# Side-chain swaps in a minibinder against a Nonomuraea NUDIX hydrolase

The target was a NUDIX hydrolase from Nonomuraea.

Target sequence: MSTPEPFRPHVGVHLILIEAGRVLLLLRANTGFADGSWSVPGGCLDASETLPEGAAREAREELGIVIDPADLTFAGLCHHADPDGQARIGVFFAATRWVGEPVNAEPAKCDKIDWFALDDLPDDVVTYIRTGIDAYQHDQAFSLDGWQAQHIA

Starting minibinder: SVQRVRREAMLELFQAYLDNGGRLPSLDELSEKAREVAEENGVALSEEEAYEVSQDFRDIIQHIEEQQ

Predicted complex (target, then binder):
Amino acid sequence: MSTPEPFRPHVGVHLILIEAGRVLLLLRANTGFADGSWSVPGGCLDASETLPEGAAREAREELGIVIDPADLTFAGLCHHADPDGQARIGVFFAATRWVGEPVNAEPAKCDKIDWFALDDLPDDVVTYIRTGIDAYQHDQAFSLDGWQAQHIA
Amino acid sequence: SVQRVRREAMLELFQAYLDNGGRLPSLDELSEKAREVAEENGVALSEEEAYEVSQDFRDIIQHIEEQQ
């Protein structure tokens, strides 16, 4: 008697860093996905770390800042599909406190970083990132992006 | 606030789901975990509030599993 195969989703962590009503965005380059569009700091969750720990690690790697995982606020889950159909779960965190000044610490994969007003984001933000930021602003714990028909529970 | 704690419970339920190899616990187990998370954050969730969070979480995971 076989048991059902466990579900093992692709999980990414993403950071909505807020300062004075602005969010920090990164312009993607040489990543192989959505290059030339704005995103937030983030990446895949590594084995042996929690979701907040992974978000804090990405902030250090990409921006050179230190965020205490306890200073991260859960901002929601986004279940999104890439154009080629690969589904992923994006876990978003918000933070307003960190040590250090953000810099572009991964210039091979990021052309620049900049701050944008939350009510005036650039047009060319990666779609699921825009969906995640919008969900955060509307206190929505779950959102969908890139599906033919939205199925919100 | 209760709403903030419900969000933190949602995160911790998702973390536990991943740690459990992607196996969804029963509503009773989820509700117990949600109340534990709230207690650790100094907030008492009512039985009804914990059930609502757990039901929301289960519905989200089932939807995700059906799409993948």

All structures and binding outcomes described here were computed, and none was measured.

Trial 1. The swap E65Q changed a glutamate in the binder's helix 3 that rested against F7, in a loop of the target. It was disfavored by the calculation, and the starting design remained the reference, the best design so far. Q65 still touched F7. Since the two side chains are similar in size, the lost negative charge may have mattered, though the contacts did not show how.

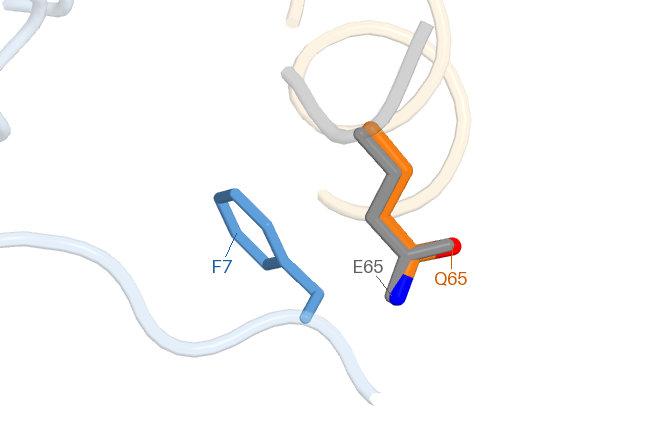
E65Q beside target F7, with the old side chain in gray, the new one in orange and the target in blue. Throughout, dashed lines are the polar contacts of just the one model drawn; the discussion ignores those that don't recur across predictions.

Trial 2. E8K and I60L were made together. E8, in the binder's helix 1, only grazed target T73 and F74, while I60, in helix 3, leaned on target F142. The modelled interface deteriorated sharply, and both swaps were dropped. No reliable placement of the binder emerged. The charge reversal, the shifted branch point in leucine, or both could have been responsible.

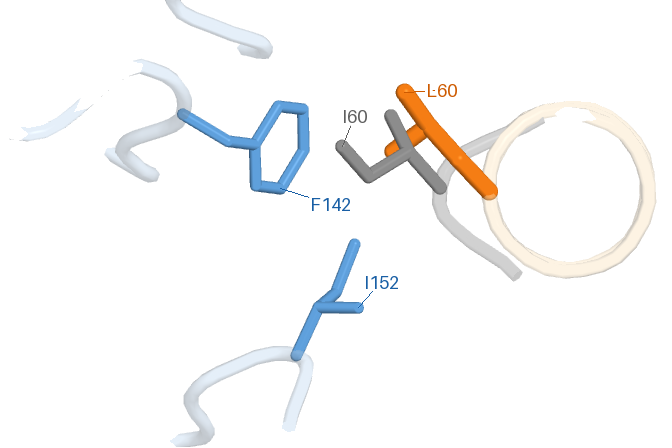
I60L with target F142 and I152.

Trial 3. Q67N shortened a side chain near the end of helix 3 that lay against target H79 and W147. The calculation was essentially indifferent, and the reference stood. N67 kept W147 but lost H79, while elsewhere binder Q3 gained a hydrogen bond to target D139. Either the lost contact mattered little or the new bond offset it.

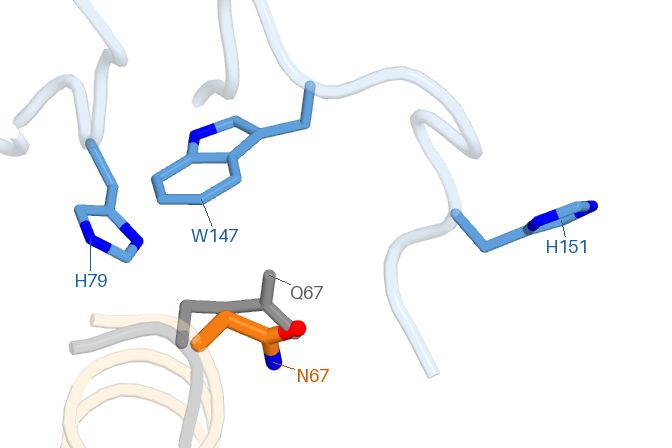
Q67N with target H79, W147 and H151.

Trial 4. H63F replaced a helix 3 histidine that touched target F142. The modelled interface was about as good as before, so the swap was not kept. F63 settled against target L144 instead of F142. Trading one contact for another may explain why a more hydrophobic ring brought no gain.

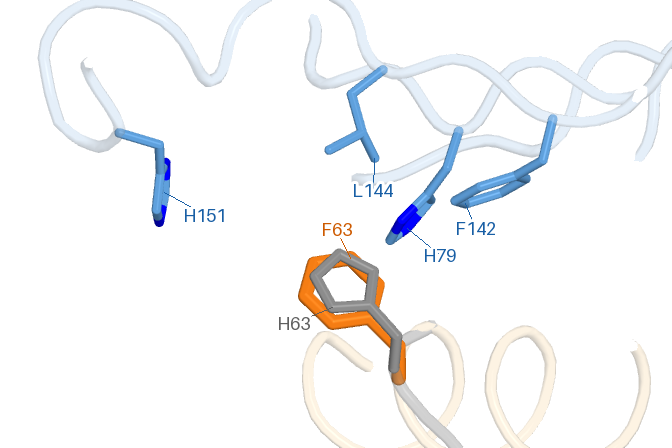
H63F with target H79, F142, L144 and H151.

Trial 5. F14G removed the helix 1 ring that nestled among target L51, L77, I89 and V91. The calculation strongly disfavored it, and F14 stayed. The variant could not be positioned with confidence. Glycine probably left this hydrophobic patch uncovered, and its flexibility may also have weakened the helix.

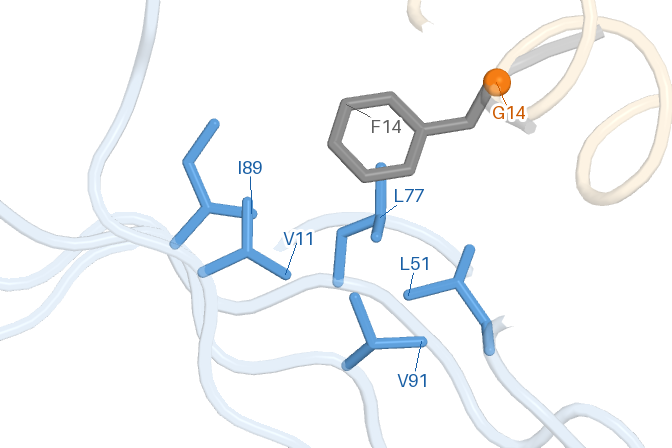
F14G, laid onto the earlier design's pose, with target V11, L51, L77, I89 and V91.

Trial 6. I64S put a small hydroxyl side chain in helix 3, where isoleucine had contacted target F7, H79, I89 and F142. A large deterioration of the modelled interface followed, leaving the reference unchanged. The binding geometry became uncertain. Serine was likely too short and too polar to fill a space lined mostly by rings and hydrocarbon.

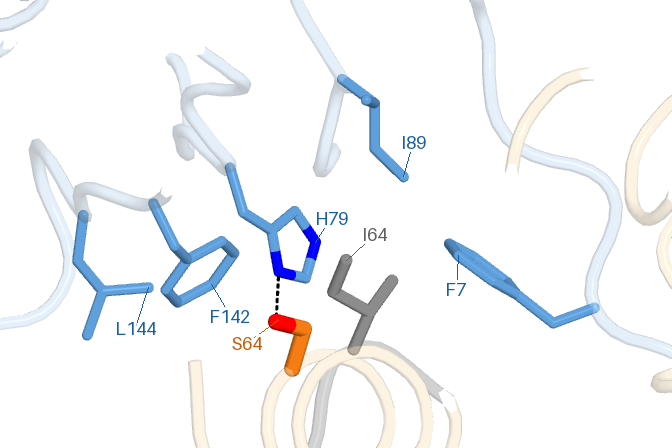
I64S with target F7, H79, I89, F142 and L144.

Trial 7. L18Y enlarged a helix 1 residue that sat against target P9, V11 and L51. This swap was disfavored by the calculation and set aside. Y18 retained V11 and reached L45, but gave up P9 and L51. The long, flat ring apparently fitted this nonpolar spot less well than leucine.

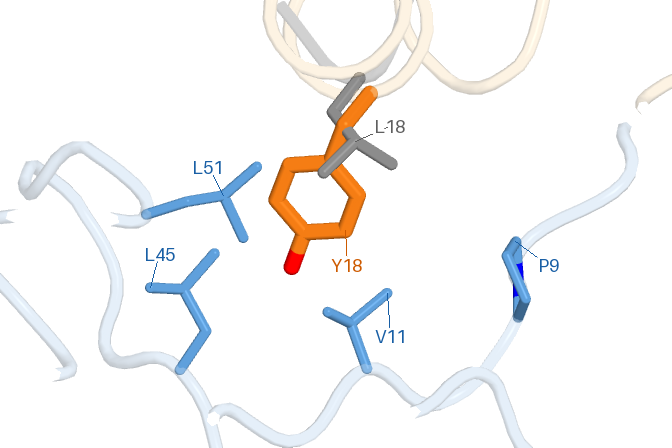
L18Y with target P9, V11, L45 and L51.

Trial 8. G22E added a side chain to a binder loop where glycine had only brushed target P6 and F7. The modelled interface deteriorated, so glycine was retained. E22 did make contact with target F7 and P9, but a carboxylate is a poor partner for those nonpolar residues. The loop may also have needed the backbone angles that glycine allows.

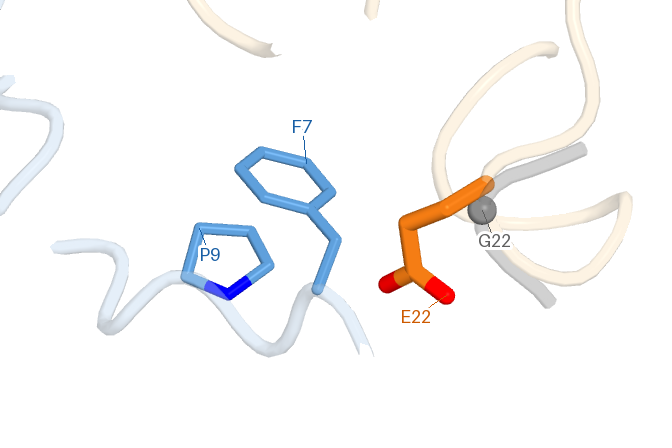
G22E with target F7 and P9.

Trial 9. F14I placed a branched hydrocarbon where the ring had met target L51, L77, I89 and V91. The calculation disfavored the variant, and it went no further. I14 touched target F74 and L77 but missed L51, I89 and V91, and a new hydrogen bond from binder Q3 to target D139 did not compensate. Alongside the larger loss with glycine, this suggested that the site needed phenylalanine's reach as well as its hydrophobicity.

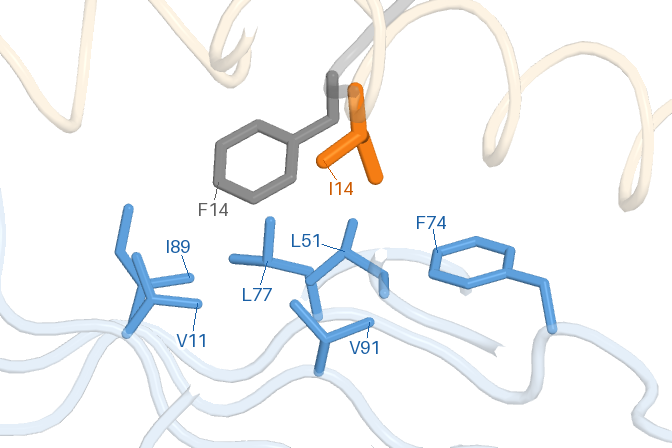
F14I with target V11, L51, F74, L77, I89 and V91.

Trial 10. Q15E altered a helix 1 glutamine that lay against target T50 and L51 and hydrogen-bonded to the L51 backbone. The modelled interface deteriorated severely, and the swap was discarded. No dependable model of the complex resulted. Glutamate has nearly the same shape, so the likely causes were the loss of the amide's hydrogen-bond donor and the arrival of a charge at a close contact.

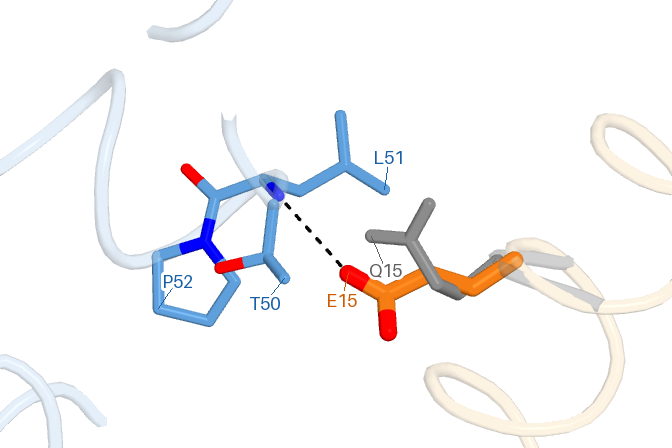
Q15E with target T50, L51 and P52.

Trial 11. E65W and Q68L were combined at the binder's C-terminal end. Both original residues touched target F7, and Q68 also hydrogen-bonded to target H79. The pair was heavily disfavored by the calculation, and neither was carried forward. The binder's position was left in doubt. Leucine cannot make a side-chain hydrogen bond, and tryptophan adds bulk while removing a charge, but these effects could not be separated.

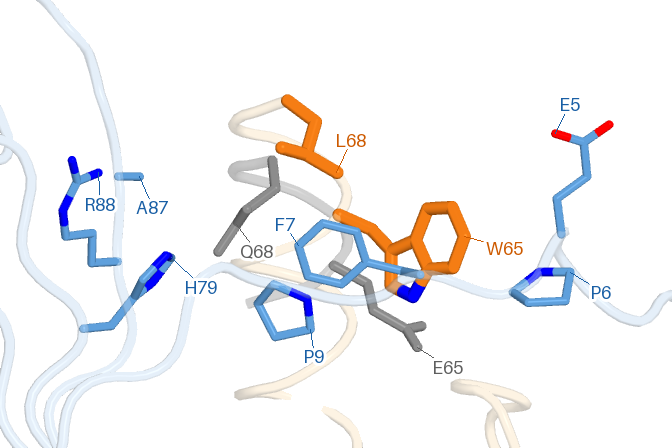
E65W and Q68L with target E5, P6, F7, P9, H79, A87 and R88.

Trial 12. E65D kept the charge of the residue beside target F7 but shortened it by one carbon. The modelled interface deteriorated, and the reference held. D65 hardly reached F7. Since glutamine had kept the length and also lost ground, the position seemed to favor glutamate's length and charge together.

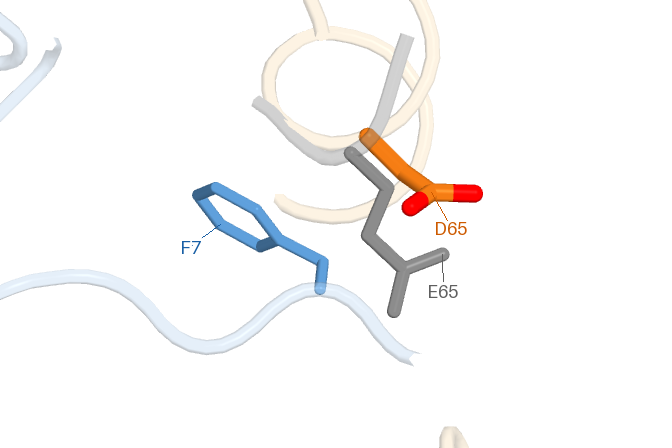
E65D with target F7.

Trial 13. I60F introduced a ring where isoleucine had leaned on target F142. The calculation disfavored the swap, and I60 remained. F60 touched target L77 as well as F142, and binder M10 also reached F142, but binder H63 and I64 both lost their hold on it. The larger side chain appeared to gain its contacts at its neighbors' expense.

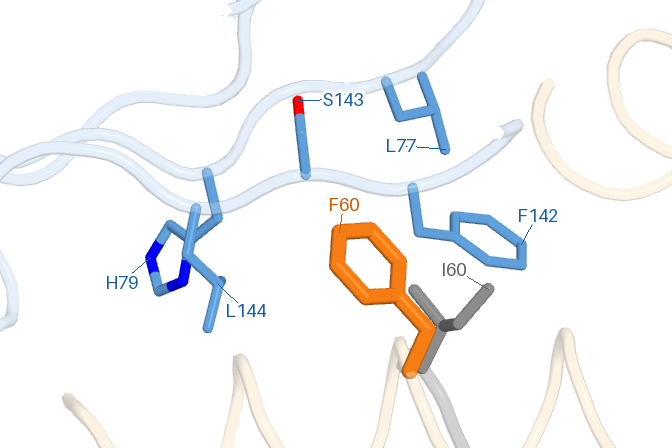
I60F with target L77, H79, F142, S143 and L144.

Trial 14. Q67K put a positive charge on the residue lying against target H79 and W147. The modelled interface showed no real change, and the swap was not adopted. K67 kept both contacts, presumably through its long hydrocarbon stem. With asparagine also tolerated, this position appeared undemanding among polar side chains.

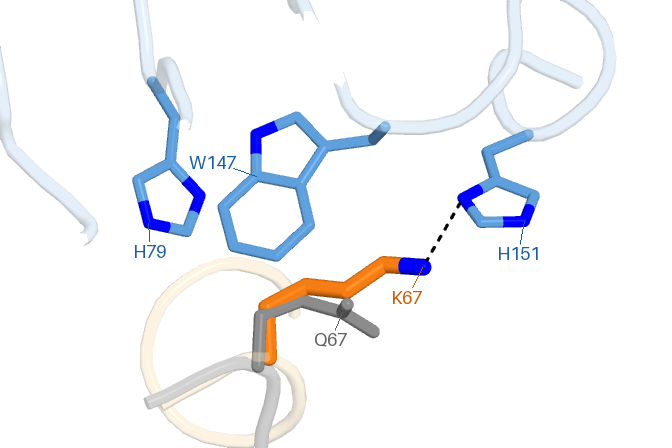
Q67K with target H79, W147 and H151.

Trial 15. L18Q substituted an amide for the leucine that contacted target P9, V11 and L51. The variant was strongly disfavored by the calculation and was dropped. Its placement on the target was unreliable. These nonpolar partners offer an amide no side-chain hydrogen bonds, so the two swaps at this position suggested that polarity cost more than extra bulk.

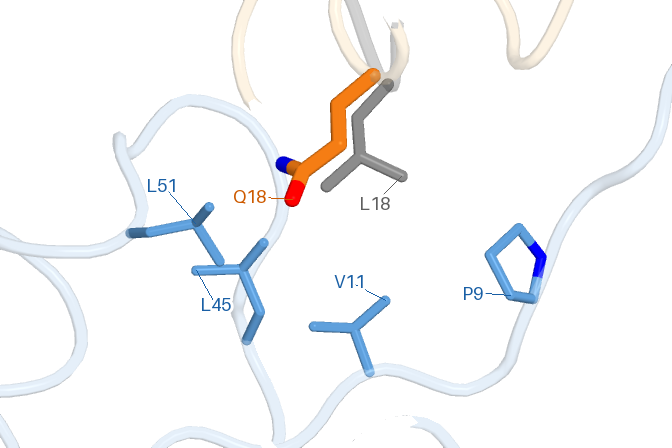
L18Q, laid onto the earlier design's pose, with target P9, V11, L45 and L51.

Trial 16. Q3R and P25M were made together. Q3, early in helix 1, only skimmed target D139, and P25, in a binder loop, had no lasting contact with the target. The modelled interface improved, and this variant became the reference. R3 formed a salt bridge with D139, while M25 made no consistent contact. The charge pair was a plausible reason, but replacing proline could have affected the loop, and neither swap was tested alone.

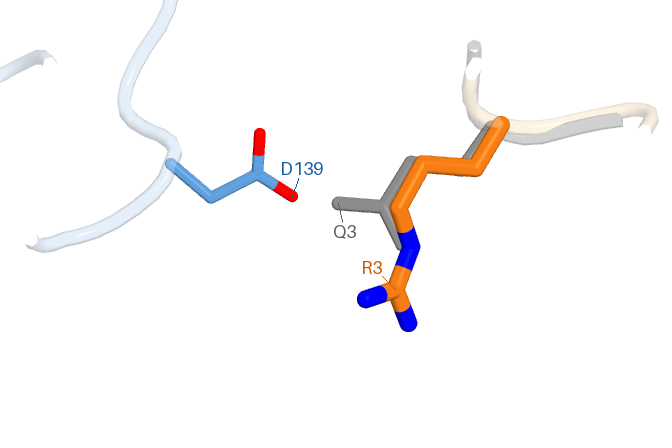
Q3R with target D139.

Trial 17. I60A trimmed the helix 3 residue beside target F142 to a methyl group. Against the new reference, the modelled interface deteriorated greatly, so isoleucine stayed. A60 still touched F142, and binder M10 joined it, but binder H63 lost that contact and binder R7 lost a hydrogen bond to the backbone of target A75. With both a smaller and a larger residue disfavored, isoleucine seemed to set the right spacing around F142.

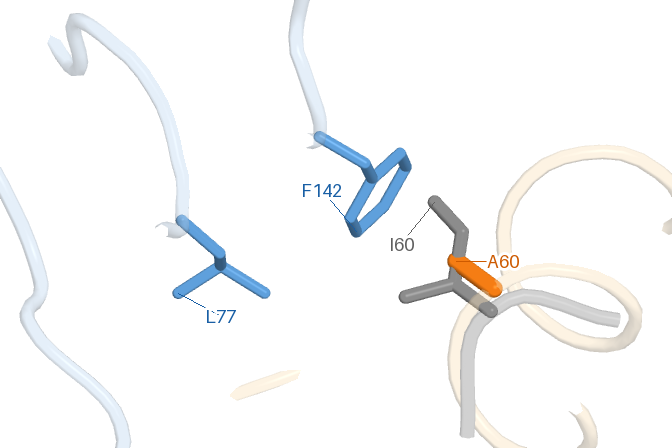
I60A with target L77 and F142.

Trial 18. L13M changed a helix 1 leucine that had no persistent contact with the target. It was favored by the calculation and joined Q3R and P25M in the reference. M13 did not engage the target either, but binder M10 gained a contact with target A141, and binder Q68 now rested against target H79. The effect was probably indirect, perhaps an adjustment in how the binder's helices fitted together.

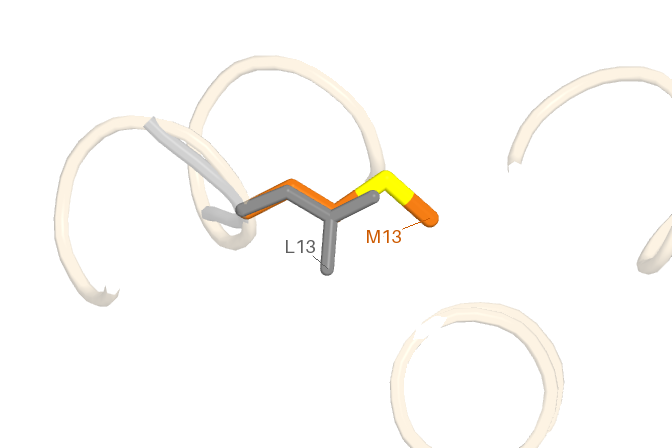
L13M, with no target residue near enough to be drawn.

Trial 19. H63S shrank a helix 3 residue that, in the current reference, touched target F142 and L144. The modelled interface improved, and the swap was kept. S63 held on to F142 but no longer reached L144, so added contacts did not explain the gain. Given that phenylalanine had earlier made little difference, a ring seemed unnecessary here, and serine may have let the helix settle more comfortably.

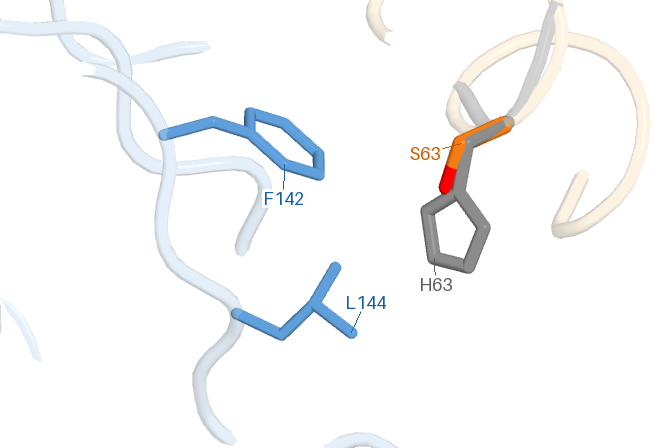
H63S with target F142 and L144.

The best design overall carried Q3R, L13M, P25M and H63S. The calculation favored it over the starting design by a wide margin, and its interface was predicted with confidence.

Final minibinder: SVRRVRREAMLEMFQAYLDNGGRLMSLDELSEKAREVAEENGVALSEEEAYEVSQDFRDIIQSIEEQQ

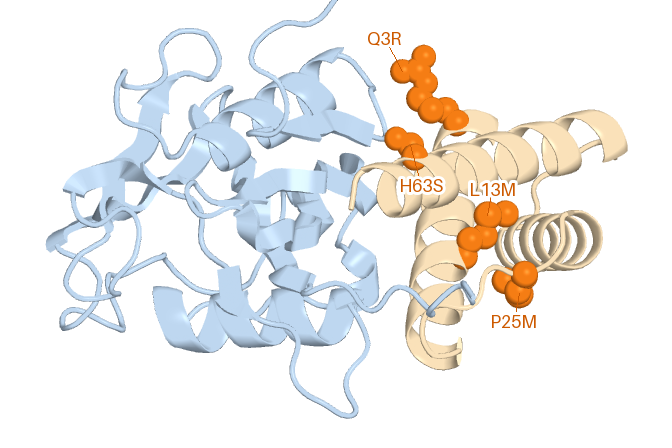
The whole final complex, with the target in pale blue, the binder in pale orange and the side chains that differ from the start as orange spheres.

For this target, the predictions favored a closely fitted hydrophobic center. In the binder's helix 1, that meant an aromatic F14 reaching target L51, L77, I89 and V91, and an aliphatic L18 against V11 and L51. Binder M10 and L11 extended this surface over target F74 and its surroundings, though neither was varied. In helix 3, the predictions favored a medium-sized, branched I60 against target F142 and a hydrophobic I64 among F7, H79, I89 and F142.

Around that center, they favored specific polar residues: a neutral amide at binder position 15 to bond with the target's L51 backbone, and a full-length glutamate at 65 beside target F7. The best design also paired its R3 and R7 with target D139 and kept the hydrogen bond from its Q68 to target H79, although the separate value of these links was not established. A small serine was preferred at binder position 63, position 67 accepted different polar side chains, and methionine at 13 helped without a direct contact.

The changes to avoid, according to the predictions, were shrinking binder F14 or I60, putting a ring at 18 or 60, placing small or polar residues at 18 or 64, and introducing glutamate at 15 or in place of the loop's G22.